Target, the galacturonan-binding domain-containing wall-associated receptor kinase protein of Triticum: MIMAAADQQGEGCPAKRCGDFTISHPFWLADNKTGRSCGPLDFEVICRSNGSPVLRSSGDDGFAIIRITYEERSLRVVDLYKRNHLHNNTNSCHVPSWNASDQLGRLFRVEPINLKLVLYNCTKAEAAAVARQDRALMPIRCGNKSNAFVRAGGRYDGTDDYARYHMEGCEATVVPVLGVHGMANASNYEQLISGGFLLTWQTGKLASQISTSFRSVESCITYSLRPVI

Starting minibinder, 79 residues: MIDLEELERLRSAEALADIIKRALEEAGVDASGVRKKPGMTAASIRHLARHFAKRLAEARTPEERVRVAEFFMDRLDDR

The two are predicted to dock like this:
Amino acid sequence: MIMAAADQQGEGCPAKRCGDFTISHPFWLADNKTGRSCGPLDFEVICRSNGSPVLRSSGDDGFAIIRITYEERSLRVVDLYKRNHLHNNTNSCHVPSWNASDQLGRLFRVEPINLKLVLYNCTKAEAAAVARQDRALMPIRCGNKSNAFVRAGGRYDGTDDYARYHMEGCEATVVPVLGVHGMANASNYEQLISGGFLLTWQTGKLASQISTSFRSVESCITYSLRPVI
Amino acid sequence: MIDLEELERLRSAEALADIIKRALEEAGVDASGVRKKPGMTAASIRHLARHFAKRLAEARTPEERVRVAEFFMDRLDDR
Repeated sequence: MIMAAADQQGEGCPAKRCGDFTISHPFWLADNKTGRSCGPLDFEVICRSNGSPVLRSSGDDGFAIIRITYEERSLRVVDLYKRNHLHNNTNSCHVPSWNASDQLGRLFRVEPINLKLVLYNCTKAEAAAVARQDRALMPIRCGNKSNAFVRAGGRYDGTDDYARYHMEGCEATVVPVLGVHGMANASNYEQLISGGFLLTWQTGKLASQISTSFRSVESCITYSLRPVI
Repeated sequence: MIDLEELERLRSAEALADIIKRALEEAGVDASGVRKKPGMTAASIRHLARHFAKRLAEARTPEERVRVAEFFMDRLDDR
């Protein structure tokens, strides 16, 4: 009897190690030699040379995985772009203007146990001057030239974040954080962002339904798109 | 091909969805039924657009291009 052991187990996606982590279904490690996808792109993981798994779905820097609990379909992740670009001792300090929820598909949910921070990037000088006098706003120390601020935003609700925290002359960005003992103080924003936040994932029926929604021959009417300034 | 200058001018999810729809239609996939997610900022849209262009340039086959386009369209679809 001849065994084709390598083929029968993988369908191309066997469980693999990345440092101290086992990356297994539904997640798969990217293979830089072949470039082949072993599953949905939402679950693509890059293993950095230091053994840190990174969920690629968020773009260049991705979300570093610091904990996986397969039994609960749960991840704790760190938004690497925000961690790397929001501390005061680098020339690469940039205030991000995008929400984590916009970089995650419907296969992931940012859990409501998270708290949030609200980042403001004030593009108008007069708005920045008002923000500096607001005791609820902590300046983001991005060199000495940042017109950016952070406030505590309470629990992560996910659906109406920007309307509640709108500030004329500034762009608002919501950042989920798990917090410390159920609290998220804006003065600790660097540590809170580095502590990450909690995601859960879905597979199966929902993944299939998402994948086929774009291939329908049926037209859908798209209207009432909100303009973005 | 994706025009980088067009991506820098993006101001709405509708405009990004149109770009992705063109890529899907180039690959023979009907994408006419997408509904825009409410509440996305212009910065989020431009960030997604930059990463879409990058991932699309990395794709090596027409099938991979379709998977990338579907992946990014999902971020824009309200369903």

The site is mostly loops and short helices. The binder's third helix lies along target Arg56 to Asp60, Ser97, Trp98 and Asp102, while its fourth helix and tail reach target Leu41, Gln103 to Arg106 and Phe214. Nothing here is measured: all structures and outcomes are computed. Every replacement is in the binder, and each mutant is compared with the baseline, the best design so far.

The first mutant is R11K+R35W+M40F+R55M. Binder Arg11 and Arg35 have no lasting target contact, Met40 rests on target Asp102, and Arg55 pairs with target Glu44 while lying against the like-charged Arg56. Predicted binding is far down against the baseline. The complex has no reliable placement. Methionine cannot keep the salt bridge to target Glu44, a possible cause, though the other replacements could also be responsible.

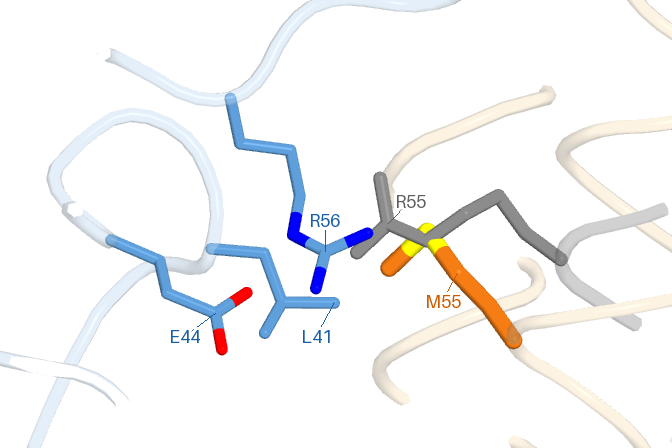
R55M near target Leu41, Glu44 and Arg56, with the old side chain gray, the new one orange and target residues blue. These views use one predicted model apiece and draw its polar contacts as dashes; the discussion ignores those that don't recur across predictions.

H47Y+R55Y alters binder His47, which touches and hydrogen-bonds to target Trp98, and again Arg55, the partner of target Glu44. The calculations indicate that the pair disfavors complex formation. In a shifted pose, Tyr47 meets target Gly59 and Trp98 and bonds to the Asp60 backbone, while Tyr55 leans on target Arg56 and bonds to the Ser57 backbone. These gains may not repay the lost salt bridge and the loosened contact between binder Ser44 and target Asp102.

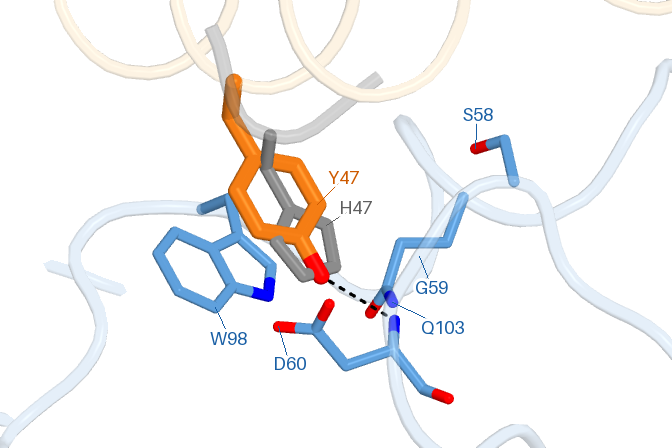
H47Y among target Ser58, Gly59, Asp60, Trp98 and Gln103.

In E58D+R60I, the starting residues are binder Glu58, salt-bridged to target Arg56, and binder Arg60, which grazes target Lys33 and Thr34. The mutant is predicted to underperform the baseline badly, and its position on the target is uncertain. Aspartate keeps the charge but may be too short to reach, and isoleucine offers a polar loop no side-chain hydrogen bonds.

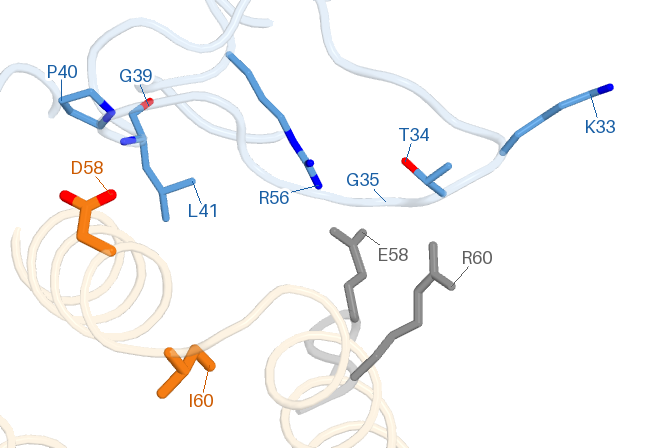
E58D+R60I laid onto the earlier design's pose, near target Lys33, Thr34 and Arg56.

M40K+E58I+V68F+F71I involves binder Met40, on target Asp102; Glu58, paired with target Arg56; Val68, just brushing target Leu41; and Phe71, seated against target Leu41, Asp42 and Ser57. In the model this seems to hurt binding severely, with no trustworthy pose. Losing both an ion pair and a broad aromatic contact is a plausible explanation, but the effects cannot be separated.

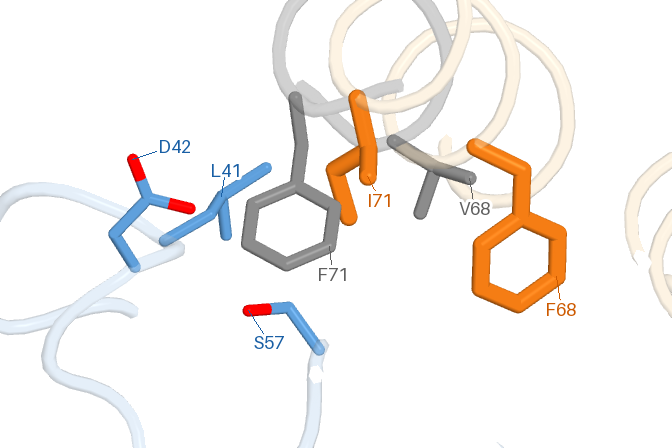
F71I and V68F beside target Leu41, Asp42 and Ser57.

G39A+E70Q changes binder Gly39, which has no stable contact, and Glu70, which lies against target Phe214. Predicted affinity is essentially unchanged. The pose moves, but Ala39 remains free and Gln70 still touches the target ring. That contact probably depends on the side chain's shape more than its charge.

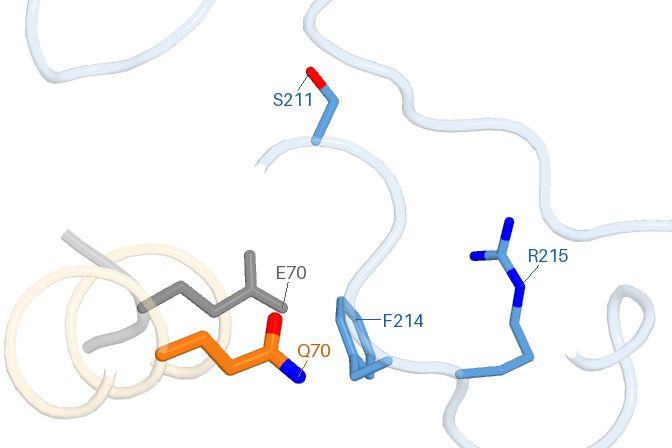
E70Q near target Ser211, Phe214 and Arg215.

M40P+D78G replaces binder Met40, which covers target Asp102, and Asp78, at the fringe of target Arg106. The modelled mutant is seemingly a weaker binder. Pro40 hardly reaches target Asp102 and Gly78 makes no steady contact. As the pose shifts, binder Ala43, Ser44 and His47 lose interactions with target Ser97, Asp102 and Trp98, respectively. Proline may reshape the loop leading into the third helix, though the added flexibility of glycine could also matter.

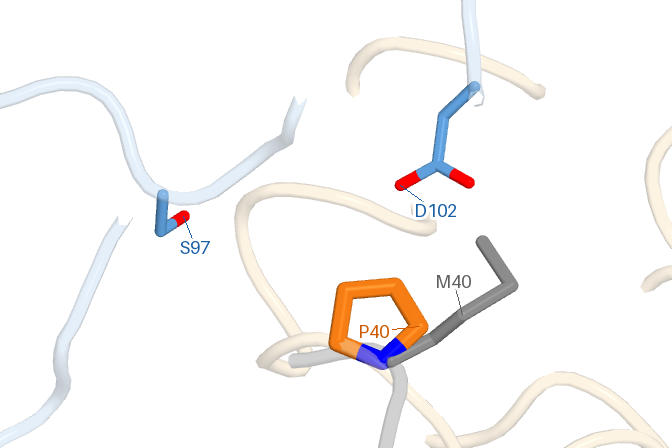
M40P near target Ser97 and Asp102, with the old binder laid onto the new pose.

R60V+V66A takes binder Arg60, lightly touching target Lys33 and Thr34, and Val66, which has no regular target partner. Computed binding drops sharply, and no dependable pose emerges. Such faint contacts do not explain so large a loss. A β-branched residue may suit the binder's loop poorly, or the smaller alanine may weaken its internal packing.

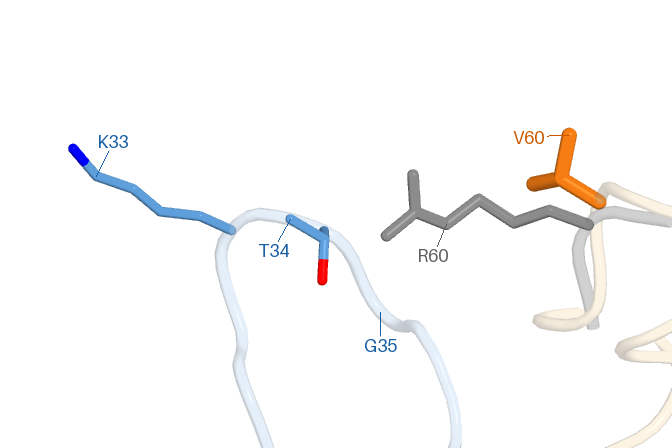
R60V laid onto the earlier design's pose, near target Lys33, Thr34 and Gly35.

G39D+H47R revisits the uninvolved binder Gly39 and His47, the hydrogen-bond partner of target Trp98. By calculation, the pair favors complex formation, and this mutant becomes the baseline. Asp39 makes no steady contact. Arg47 gives up the bond to target Trp98 but still lies against it, touches Gln103 and bonds to the Ser58 backbone. With the change in pose, binder Arg67 also meets target Leu41. Arginine's long stem and hydrogen-donating tip seem suited to bridging these target segments, although it is not tested alone.

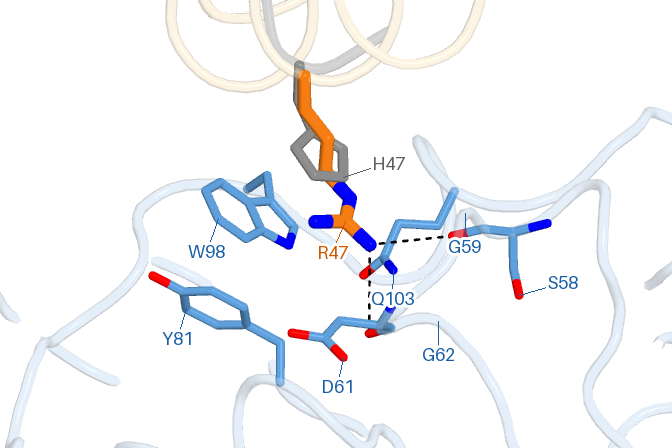
H47R among target Ser58, Gly59, Asp61, Trp98 and Gln103.

M40H+R55T+R67Y+F71T affects binder Met40, on target Asp102; Arg55, at target Glu44 and Arg56; Arg67, on target Ser37 and Leu41; and Phe71, on target Leu41, Asp42 and Ser57. The prediction puts it far behind the baseline, without a credible placement. Threonine can supply neither arginine's charge nor phenylalanine's surface, so several supports probably go at once.

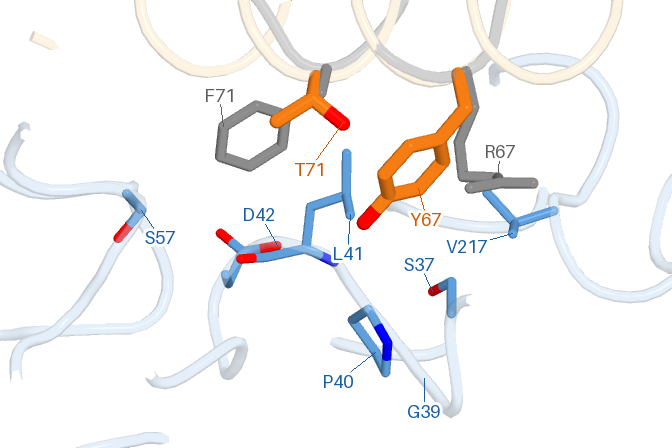
R67Y and F71T laid onto the earlier design's pose, near target Ser37, Leu41, Asp42 and Ser57.

L10V+K36T+A69Q+M73L changes binder residues that have no persistent target contact in the current baseline, Met73 having left target Phe214. The set seems to help predicted binding and is carried forward. The new side chains make no steady contacts either, but the pose adjusts. Binder Thr41 and Arg47 bond to the backbones of target Ser97 and Asp60, respectively, and binder Arg60 settles on target Lys33, while binder Arg67 leaves target Leu41. The benefit appears indirect and cannot be assigned to one replacement.

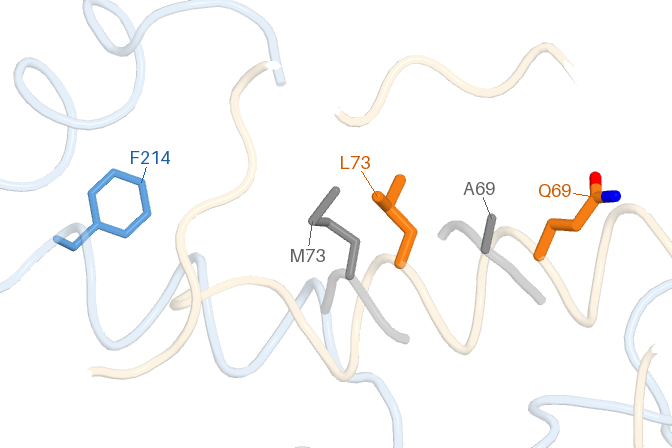
M73L and A69Q near target Phe214.

L4P+E5A sits in the binder's first helix, where neither old residue engages the target. It leaves computed affinity about where it was, so the baseline stands. The new residues stay out of contact, though binder Arg47 loses its bond to the target Asp60 backbone. Even proline is tolerated, probably because it falls near the chain's start and away from the interface.

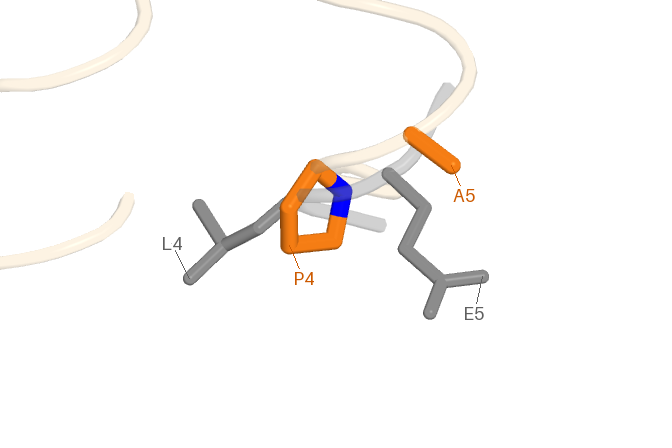
L4P+E5A, with no target residue close enough to be drawn.

A15E+E25A moves a negative charge along the binder's second helix, between positions without steady target contact. The modelled complex suggests a stronger binder, which becomes the baseline. Neither new residue engages the target. In the shifted pose, binder Arg47 trades the target Asp60 backbone for a salt bridge with Asp61, and binder Arg60 trades target Lys33 for the Thr34 backbone. Binder Val34 regains target Phe214, while binder Glu64 eases off target Gly35. The contacts do not reveal how these remote replacements cause the rearrangement.

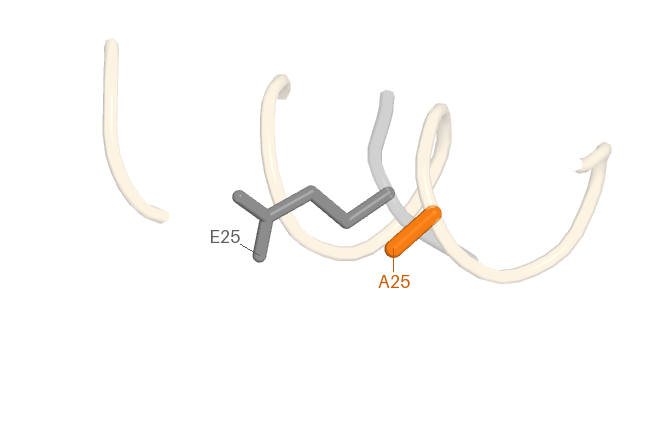
E25A, with the old binder laid onto the new pose and no target residue close enough to be drawn.

R47Q+E70Y replaces binder Arg47, now engaging target Asp61, Trp98 and the Ser58 backbone, and Glu70, lying on target Phe214 and Arg215. Predicted binding is far below the baseline. Gln47 keeps only target Trp98, and Tyr70 moves to target Val217. The pose changes, and binder Arg75 loses its bonds to the target Asp102 and Leu104 backbones. Glutamine probably lacks the reach and charge of arginine, while tyrosine may be too bulky for a spot that earlier accepts glutamine.

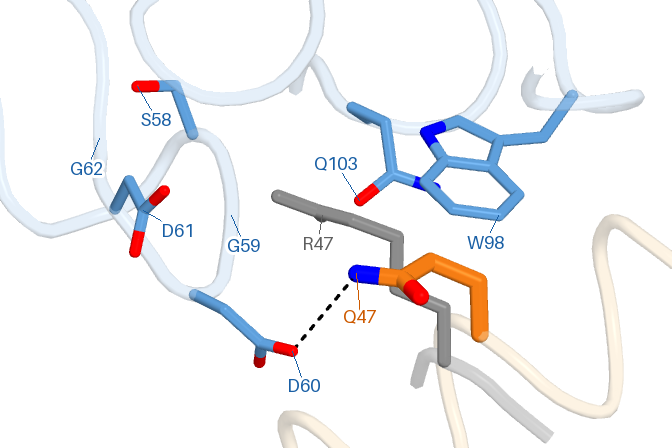
R47Q among target Ser58, Asp60, Asp61, Trp98 and Gln103.

L73V+R75N shortens binder Leu73, which by now touches target Phe214, and Arg75, which lies along target Leu104 and Gly105 and bonds to the backbones of Ser57, Asp102, Gln103 and Leu104. The calculations strongly disfavor this complex. Val73 loses contact, and Asn75 bonds only to the target Arg106 backbone. Binder Asp74 and Arg79 lose their backbone bonds to that residue as the pose shifts, and binder Glu70 leaves target Arg215. The likeliest cause is that a short amide cannot replace a guanidinium group surrounded by backbone acceptors, though valine may contribute.

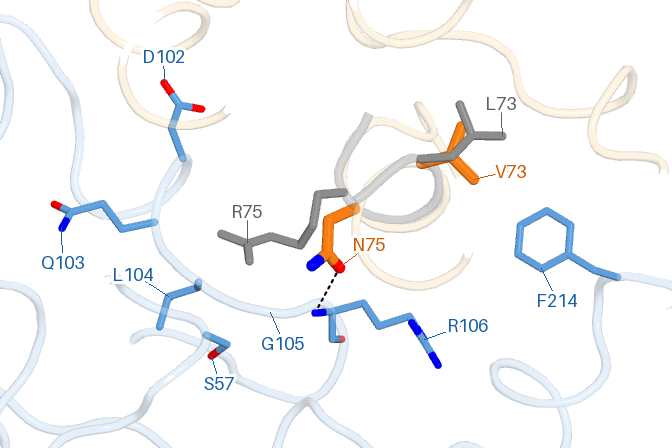
R75N and L73V near target Ser57, Asp102 to Arg106 and Phe214.

E64D+D77E swaps acid lengths at binder Glu64, which skims target Gly35, and Asp77, salt-bridged to target Arg106. In the model it performs like the baseline and is not kept. Asp64 still skims its neighbor, but Glu77 forms no salt bridge, and binder Arg79 moves against the like-charged target Arg106. Binder Val34 and Leu73 slip off target Phe214, and binder Glu70 off target Arg215. These peripheral contacts appear to be dispensable.

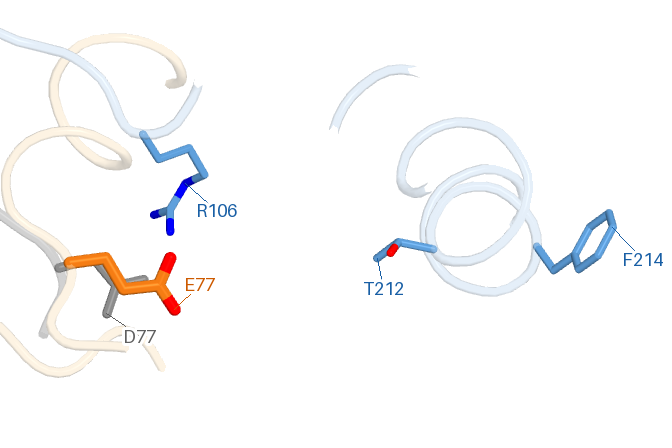
D77E near target Arg106, Thr212 and Phe214.

A43Y+R60H changes binder Ala43, which sits against target Ser97, and Arg60, bonded to the target Asn32 and Thr34 backbones. It seems to hurt predicted binding greatly. Tyr43 reaches target Trp98, and His60 has no lasting contact. Binder Ser44 loses its packing against target Asp102, Glu70 leaves target Arg215, and Asp74 loses its backbone bond to target Arg106. The large ring may displace the third helix, while histidine probably cannot reach the target loop.

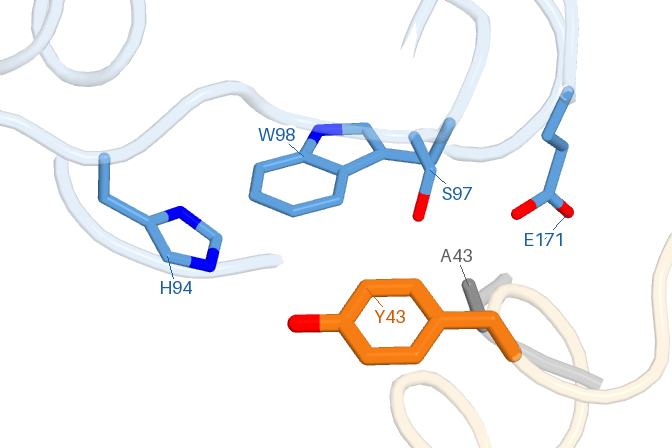
A43Y near target His94, Ser97, Trp98 and Glu171.

The best design combines G39D+H47R, L10V+K36T+A69Q+M73L and A15E+E25A. It is predicted to bind far better than the start, with a confidently modelled interface.

Final sequence: MIDLEELERVRSAEELADIIKRALAEAGVDASGVRTKPDMTAASIRRLARHFAKRLAEARTPEERVRVQEFFLDRLDDR

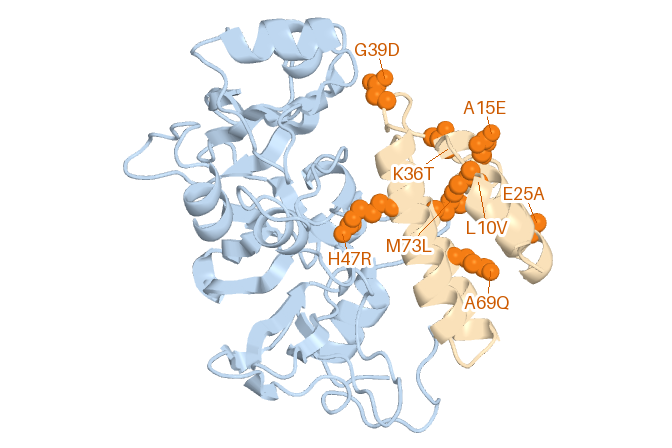
The final complex, with the target pale blue, the binder pale orange and side chains that differ from the start as orange spheres.

Against this target, the predictions favor long, positive side chains that reach backbone oxygens and acids. Binder Arg47 spans target Ser58, Asp61 and Trp98, binder Arg75 ties target Ser57 to the Asp102 to Leu104 stretch, and binder Arg60 holds the target loop at Asn32 and Thr34. Complementary charges complete the pattern, with binder Lys54, Arg55 and Glu58 facing target Asp60, Glu44 and Arg56, respectively, and binder Asp74 facing target Arg106 and Arg215.

For packing, the models favor an aromatic residue at binder position 71 against target Leu41, methionine at 40 over target Asp102, small residues at 43 and 44, and glutamate or glutamine at 70 beside target Phe214. They argue against shortening or neutralizing those arginines, trimming binder Glu58 or Phe71, and placing bulky rings at 43 or 70. Since replacements come in groups, each preference is an inference. Positions away from the interface are also worth varying, as some of the predicted gains come from residues with no steady target contact.